Antibody Fv substitutions against profilin from Bathycoccaceae

Target profilin: MSGWDAMIESLSVIAVPDGDAAALSACCIADHAGNVWGQSAQFPGFNADEARALMALFADPIERASEGITIGGSRYVFLNGGDDYGVVRGKRGAQHGVVIKKTKTAFVIGIHGDNLETRQVSAHVEQFGDYLASQGM

Starting Fv, with heavy chain (HC) and light chain (LC) each numbered sequentially: VH: QVQLVQSGAEVKKPGSSVKVSCEASGVTSKKRFFSWVRQAPGQGLEWMGGIDMESGKANYAQKFQGRVTITADGLTSTVYMELSRLRSEDTAVYFCARSLPGGPTFALVFAIWGQGTMVTVSA VL: DIQMTQSPSSLSASVGDRVTITCRASQSVFIFVNWYQQKPGKAPSLLIFSVFQLMSGVPSRFSGSGSGTDFTLTISSLQPEDFATYYCQQNDNGEATFGQGTKVEIK

Modelled complex:
Amino acid sequence: MSGWDAMIESLSVIAVPDGDAAALSACCIADHAGNVWGQSAQFPGFNADEARALMALFADPIERASEGITIGGSRYVFLNGGDDYGVVRGKRGAQHGVVIKKTKTAFVIGIHGDNLETRQVSAHVEQFGDYLASQGM
Amino acid sequence: QVQLVQSGAEVKKPGSSVKVSCEASGVTSKKRFFSWVRQAPGQGLEWMGGIDMESGKANYAQKFQGRVTITADGLTSTVYMELSRLRSEDTAVYFCARSLPGGPTFALVFAIWGQGTMVTVSA
Amino acid sequence: DIQMTQSPSSLSASVGDRVTITCRASQSVFIFVNWYQQKPGKAPSLLIFSVFQLMSGVPSRFSGSGSGTDFTLTISSLQPEDFATYYCQQNDNGEATFGQGTKVEIK
């Protein structure tokens, strides 16, 4: 098992009150070119076209917001974010969302359903991004 | 709210056995790992072993292999630890702990702890 | 067995101090390190798992860092309720081992 497999298992689980945990629907860590370093079993995929669009969204969210966020062929309505904070957030319907933290070298991607709020996922995904940054990534 | 409630304190003679229980309340026993960790007076923490509630499979620290048996009753959400051939150095507080859920990677991440059971071994 | 060696064994500190506790594994454990707080007469409480992940309800003054063999727990501004013994614990390779503990005492 690669070290990225263990990192993905850790990313997929968010601690919640009373010593319990909630699961992301899917998650992935990839470079900015769309090469996946690790992903959960349910992750729908991530490719070079999607990575390029995501980089453009981070750089200019005002111009690109209407295009949304596409991960694994699934489109999310852009909510907020950009390079200023290094995170973008999107929703698909009332109950699904995506959070992407961009580091110097990586995207940390978390997809959630109705068991989690986007703000909980964002705090978690951003913490993983901060950890990767602390390791030079 | 999840709680782990352990059986009461025990005083035992050398050479005997002790069996400590740990009852889980709430929605905690499904697909969970439980462990036993002991602490001798004034000393640190020592993992003894644990059990996967889904499969019923137990795993033991090498130091305790052959002396410790960990079992579970899924119907009552109770985990048991039996330590045999007791010696004075087995005097300790014995804690049960439930691991953070999320699969095998978290099997030994001890998220919820019982109150502890003092076991005293003296002649 | 993978050995976890904590440093220091004890320290004295004042409220508001920054406290750093280190833990070294005898071989690489990647990110499989957890931190516990234990107050006298009580069970341990999990603070941090997987090096840096705070349990729900743990104050943000607690943080963890490291990878491989060298790990730290930091309390950025010590509070009265933080006087306790702290343990690191590895969970790599199907076994769990704890460091010997670090007692944080009021100065």

All structures and effects here come from comparing computed models, and none is measured.

1. What is the effect on binding of LC Phe30 to Ile, LC Phe49 to Ser and LC Val51 to Leu together? Result: Unfavourable; predicted binding suffers. In CDR-L1, Ile30 keeps target Ala6 but gives up Gly3, and framework Ser49 no longer reaches target Ala15. Leu51 in CDR-L2 settles against target Tyr131, but hydrogen bonds from LC Gln53 and Ser67 disappear. Removing aromatic surface may cost more than the new packing returns, though no substitution is isolated.

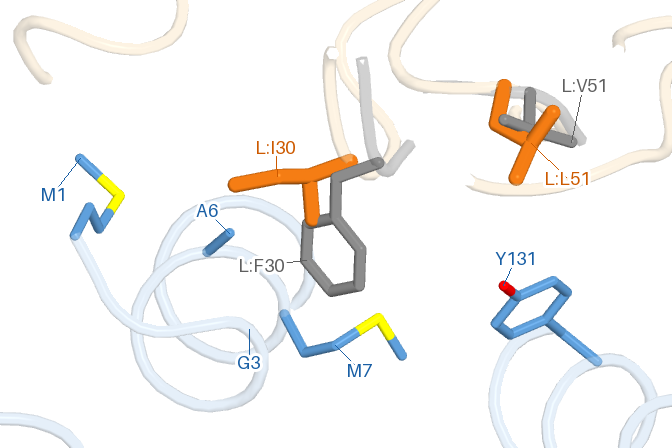
LC Phe30 to Ile and Val51 to Leu near target Gly3, Ala6 and Tyr131, with old side chains gray, new ones orange and target residues blue. The close-ups each come from a single predicted structure, whose polar contacts are dashed; the discussion ignores those that don't recur across predictions.

2. Is LC Ser56 to Arg, in CDR-L2, worth pursuing for binding? Result: No, it is predicted to bind worse. Both side chains lie against target Val16 and Pro17, so the contacts do not explain the decline. A long, charged residue may be poorly suited to this nonpolar spot.

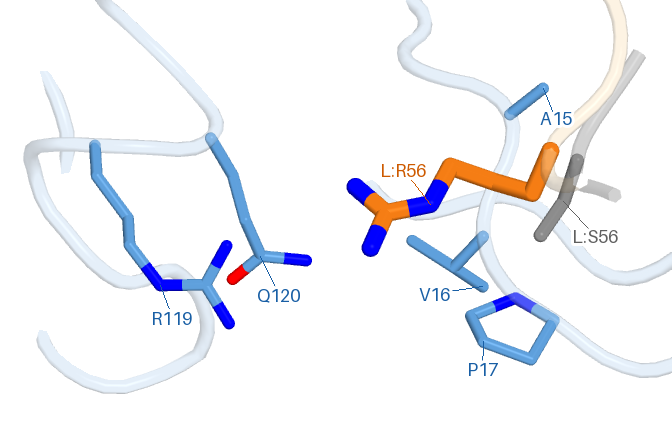
LC Ser56 to Arg beside target Ala15, Val16 and Pro17.

3. With LC Gln53 to Thr, in CDR-L2, does the Fv hold the target as well as before? Result: No, its modelled hold is far weaker. Gln53 hydrogen-bonds to target Ser10 and rests on Phe128, linking two helices. Threonine loses the bond and only grazes target His124, Gln127 and Phe128, probably because it is too short to span the gap.

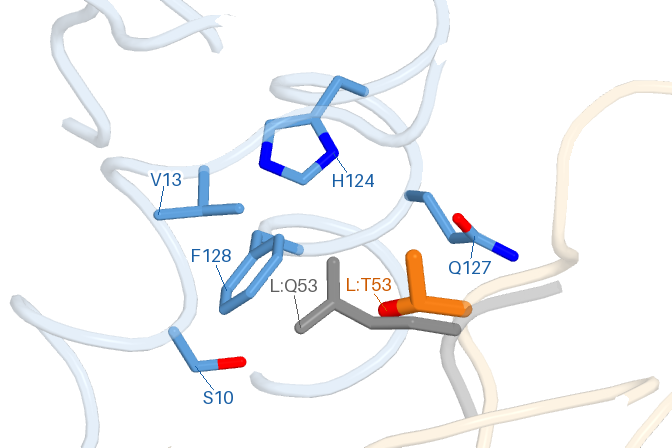
LC Gln53 to Thr among target Ser10, His124, Gln127 and Phe128.

4. Does HC Gly103 to Arg, in CDR-H3, make a weaker or stronger partner? Result: Neither, by prediction. Glycine has no lasting contact, whereas arginine hydrogen-bonds to target Ser12 and leans on Val13. However, HC Leu100, Thr105 and Ala111 lose their packing against target Ala21, Glu9 and Gly19, respectively. Gains and losses seem to cancel, and the starting design remains the running best.

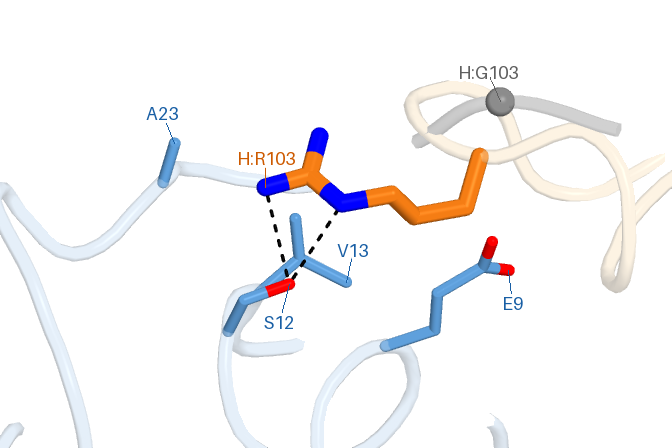
HC Gly103 to Arg near target Glu9, Ser12 and Val13.

5. Is affinity lost with HC Leu100 to Tyr, HC Phe106 to Tyr and LC Phe30 to Leu? Result: Yes, predicted affinity falls sharply. In CDR-H3, Tyr100 shifts from target Ala21 to Ala15, while Tyr106 trades contact with target Glu9 for a hydrogen bond to the Ser10 backbone. LC Leu30 loses target Gly3. HC Arg32 also loses its salt bridge to target Asp20, and HC Arg98 its bond to the Gly19 backbone, suggesting that the combination disturbs the hold on that region.

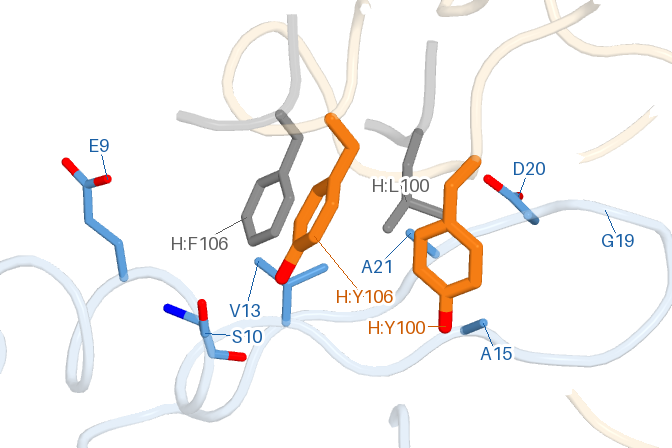
HC Leu100 to Tyr and Phe106 to Tyr near target Glu9, Ser10, Ala15 and Ala21.

6. How do HC Leu100 to Phe, LC Phe49 to Leu and LC Phe52 to Asn affect binding? Result: Very unfavourably; predicted binding suffers greatly. The complex has no reliable modelled arrangement, so new contacts cannot be read. Previously, HC Leu100 met target Ala21, LC Phe49 met Ala15, and Phe52 in CDR-L2 covered Gln127, Phe128 and Tyr131. A small amide seems a poor match for that aromatic patch, but any of these substitutions could be responsible.

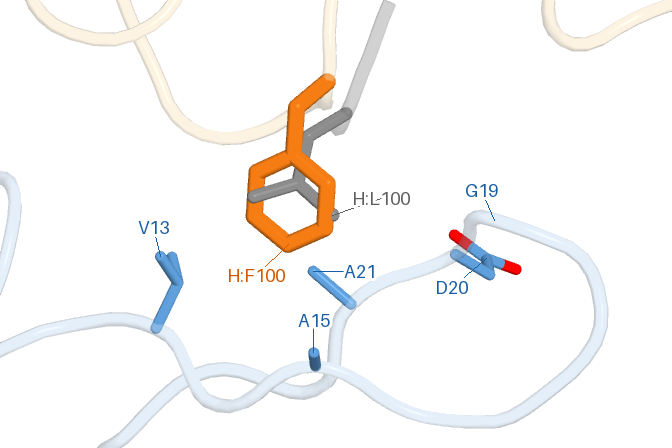
HC Leu100 to Phe near target Gly19, Asp20 and Ala21.

7. Is the combination of HC Glu54 to Lys, HC Gly103 to Arg and HC Thr105 to Ser worth pursuing? Result: Yes, it is predicted to bind better, and all three substitutions enter the running best. Arg103 contacts target Glu9 and Val13 and hydrogen-bonds to Ser12, while Ser105 preserves the hydrogen bond to target Glu9. Position 54 in CDR-H2 stays off the interface, and HC Lys31 replaces Arg32 as the partner of target Asp20. Added positive charge may suit this acidic surface, but Arg103 alone was neutral in step 4, and the credit cannot be assigned.

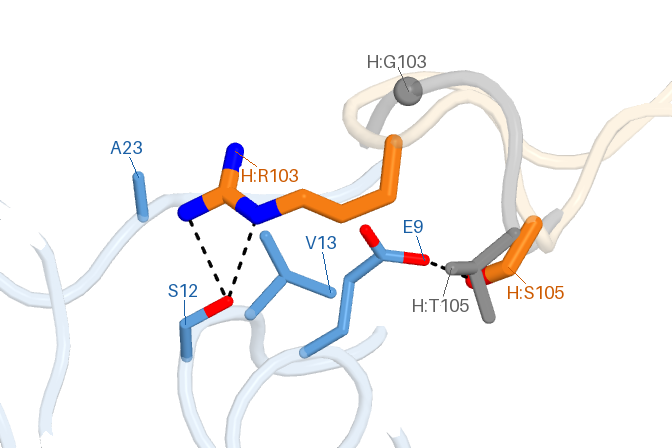
HC Gly103 to Arg and Thr105 to Ser near target Glu9, Ser12 and Val13.

8. After HC Ala111 to Gln, in CDR-H3, is the target held as well as before? Result: No, the predicted hold weakens. Glutamine presses against target Gly19, which alanine only brushes in the running best. Yet HC Ile112 loses Gly19 and LC Ser56 loses target Val16, so the longer side chain may push its neighbours away from the target.

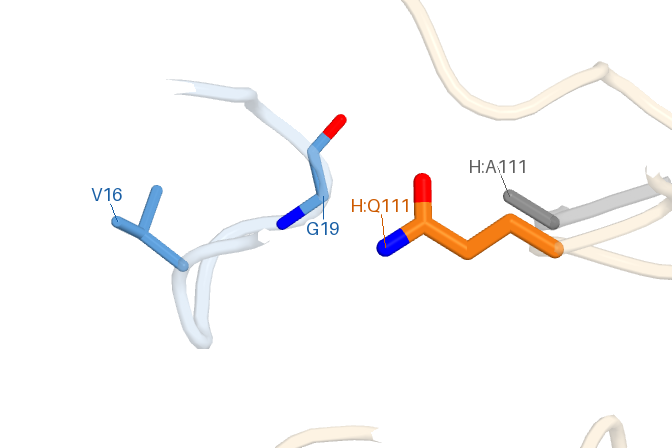
HC Ala111 to Gln beside target Val16 and Gly19.

9. Is the LC Phe52 to Ile variant a weaker or stronger partner? Result: Neither, the model suggests. Isoleucine covers target Gln127, Phe128 and Tyr131 as phenylalanine does, and the backbone hydrogen bond to Gln127 survives. Hydrophobic bulk seems sufficient here, even without a ring. The running best keeps Phe52.

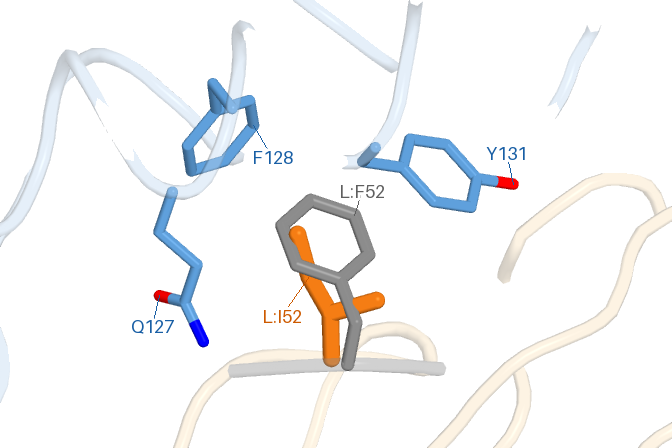
LC Phe52 to Ile against target Gln127, Phe128 and Tyr131.

10. Does the HC Leu100 to Glu variant lose affinity? Result: Yes, the predicted loss is large. Leucine sits lightly against target Gly19 and Asp20, whereas with glutamate the model finds no dependable placement for the Fv. Repulsion from target Asp18 and Asp20 is a plausible cause, showing how a position with little contact can still restrict the choice of charge.

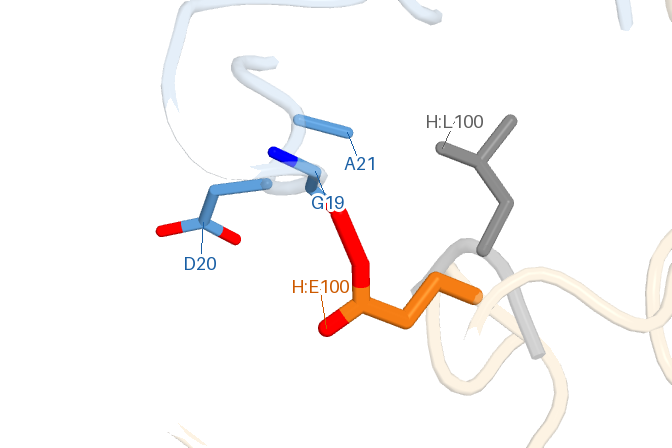
HC Leu100 to Glu near target Gly19, Asp20 and Ala21.

11. Characterise the effect on binding of HC Ser105 to Thr, LC Ile31 to Val and LC Leu54 to Tyr. Result: Unfavourable; modelled binding declines. Thr105 keeps the hydrogen bond to target Glu9. The shorter Val31 in CDR-L1 exchanges target Met7 for Tyr131, and Tyr54 in CDR-L2 makes firmer contact with target Gln127. Meanwhile, LC Ser50 loses its bond to target Ser10 and HC Arg103 leaves Glu9. A looser fit along that helix may explain the decline.

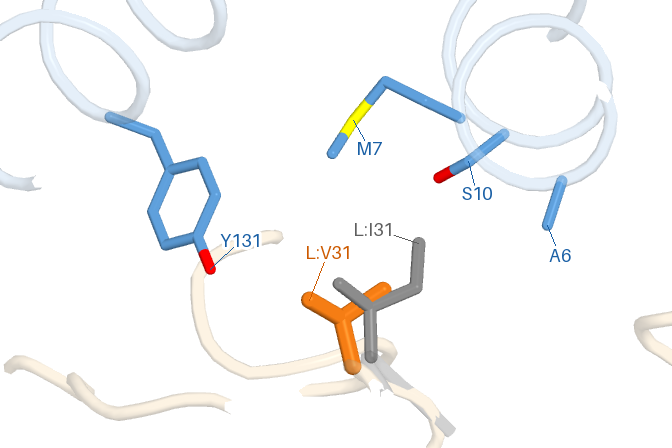
LC Ile31 to Val near target Met7, Ser10 and Tyr131.

12. Is a variant with HC Pro101 to Thr, LC Phe30 to Met and LC Phe52 to Glu worth pursuing? Result: No, it is expected to bind far worse. Thr101 in CDR-H3 moves from target Asp20 to Val13, and Met30 leaves target Gly3 and Ala6 for Met1. Glu52 retains the backbone bond to target Gln127 but packs only against Tyr131. HC Arg103 gains a salt bridge to target Glu9, while HC Ser105 and LC Ser50 lose hydrogen bonds. A carboxylate on the aromatic patch is a likely liability, though it is not tested alone.

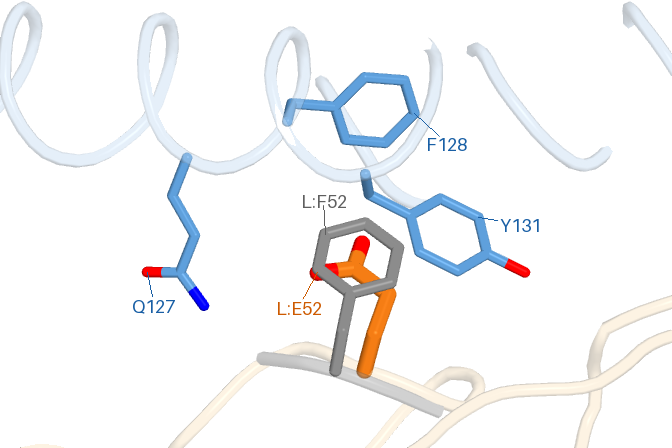
LC Phe52 to Glu beside target Gln127, Phe128 and Tyr131.

13. Does the HC Met53 to Pro variant, altered in CDR-H2, hold on as well as before? Result: No, it is predicted to hold less well. Neither residue makes lasting contact with the target, so the contacts offer no explanation. Proline restricts the backbone and might reshape the loop.

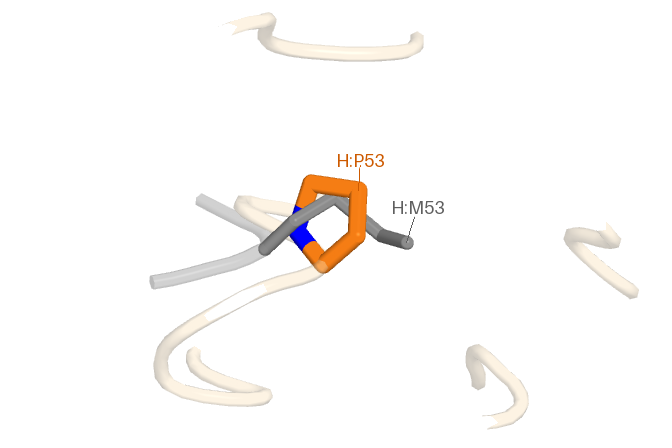
HC Met53 to Pro, with no target residue near enough to be drawn.

14. Do HC Lys31 to Tyr, HC Pro104 to Tyr and LC Gln53 to Asn make a weaker or stronger partner? Result: Much weaker, by prediction. In CDR-H1, Tyr31 replaces the salt bridge to target Asp20 with a hydrogen bond and packing. Tyr104 in CDR-H3 loses proline's faint contact with target Glu9. Asn53 still bonds to target Ser10 but misses Phe128, and LC Ser50 loses its own bond to Ser10. The shortened reach echoes step 3, although the lost charge pair may matter too.

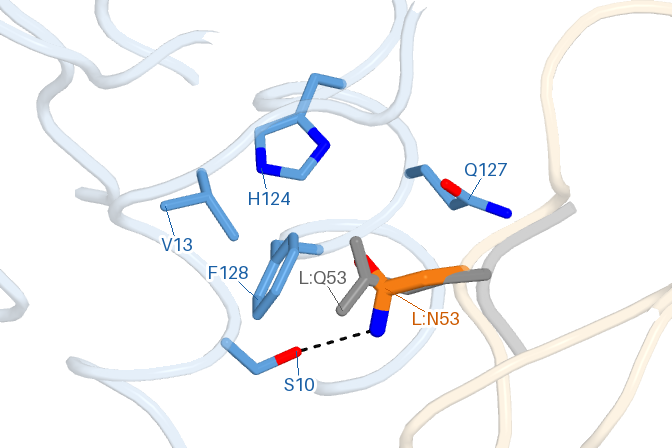
LC Gln53 to Asn among target Ser10, His124 and Phe128.

15. Does LC Ser56 to Ile cost affinity? Result: Yes, computed affinity drops. Isoleucine keeps target Val16 and Pro17 and adds Ala15, so lost contacts are not the explanation. Since arginine also fares worse in step 2, this position seems to prefer a small side chain to a larger one, whether charged or hydrophobic.

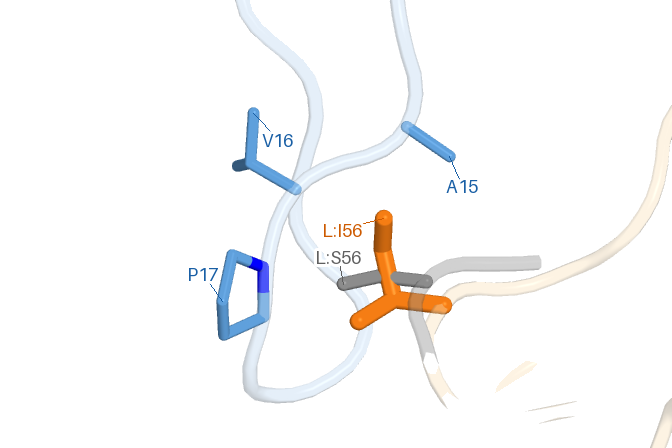
LC Ser56 to Ile against target Ala15, Val16 and Pro17.

16. What is the effect of HC Ser105 to Arg on binding? Result: Favourable; predicted binding improves, and Arg105 joins the running best. Serine's hydrogen bond to target Glu9 becomes a salt bridge. This charge pairing apparently outweighs the loss of HC Arg103's contact with Glu9 and of LC Gln53's bond to target Ser10.

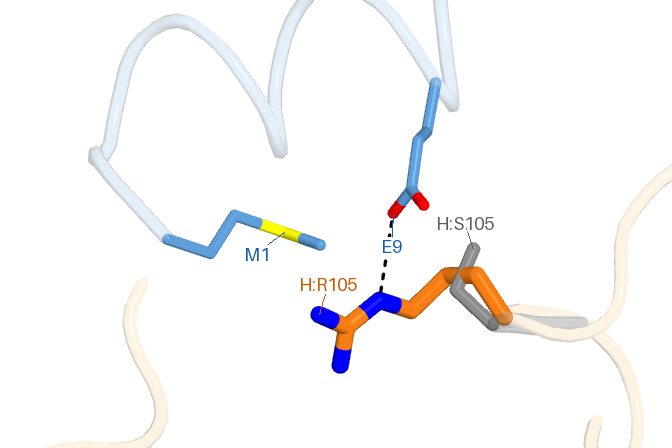
HC Ser105 to Arg near target Met1 and Glu9.

17. Is HC Pro101 to Ser worth pursuing for binding? Result: Yes, it is predicted to bind better and becomes the running best. Proline rests on target Asp20 and Ala21, while serine only skims Ala21. In exchange, HC Leu100 meets target Asp20, HC Phe106 meets Glu9, and LC Gln53 bonds to the Ser10 backbone, although HC Arg103 loses its bond to target Ser12. Freeing the CDR-H3 backbone may let the surrounding residues settle more closely.

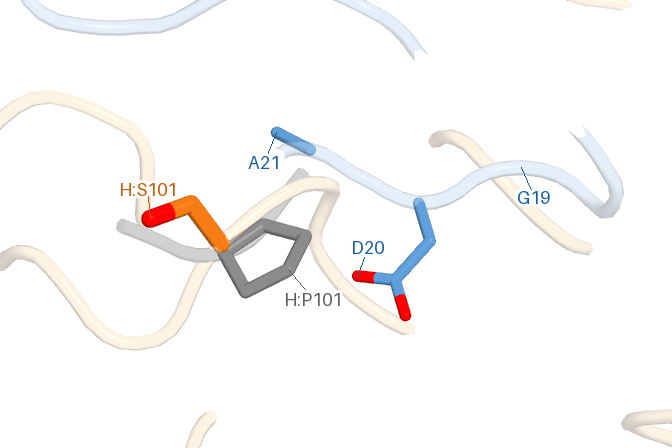
HC Pro101 to Ser near target Gly19, Asp20 and Ala21.

The best design overall carries HC Glu54 to Lys, Pro101 to Ser, Gly103 to Arg and Thr105 to Arg, with the LC unchanged. It is predicted to bind far better than the start, and its interface is modelled with confidence.

Final sequence: VH: QVQLVQSGAEVKKPGSSVKVSCEASGVTSKKRFFSWVRQAPGQGLEWMGGIDMKSGKANYAQKFQGRVTITADGLTSTVYMELSRLRSEDTAVYFCARSLSGRPRFALVFAIWGQGTMVTVSA VL: DIQMTQSPSSLSASVGDRVTITCRASQSVFIFVNWYQQKPGKAPSLLIFSVFQLMSGVPSRFSGSGSGTDFTLTISSLQPEDFATYYCQQNDNGEATFGQGTKVEIK

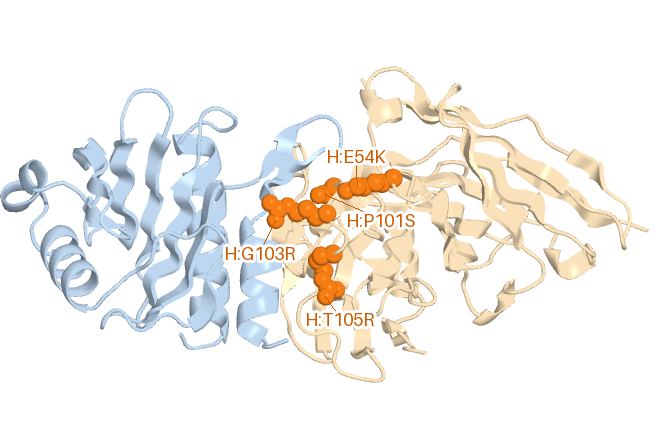
The final complex, with the target pale blue, the Fv pale orange and side chains that differ from the start as orange spheres.

For this target, the predictions favour positive HC side chains facing its acidic residues: Arg105 at target Glu9, Lys31 at Asp20, and Arg98 at the backbone of Asp18 and Gly19. HC Arg103 and Phe106 cover target Val13, while HC Leu100 lies against Asp20 and Ala21, with serine preferred to proline at neighbouring position 101.

On the LC, the predictions favour a bulky hydrophobic residue, Phe or Ile, at position 52 over target Phe128 and Tyr131, and a glutamine at 53 that reaches both Ser10 and Phe128. LC Ser50 also bonds to target Ser10. LC Phe30, Ile31, Phe32 and Phe49 supply nonpolar contact with target Gly3, Met7, Ala6 and Ala15, though their individual worth is untested.

Single substitutions argue against glutamate at HC 100, threonine at LC 53, proline at HC 53, and enlarging LC Ser56 or HC Ala111. Polar replacements for LC Phe52 also look risky, but that evidence comes only from combined substitutions.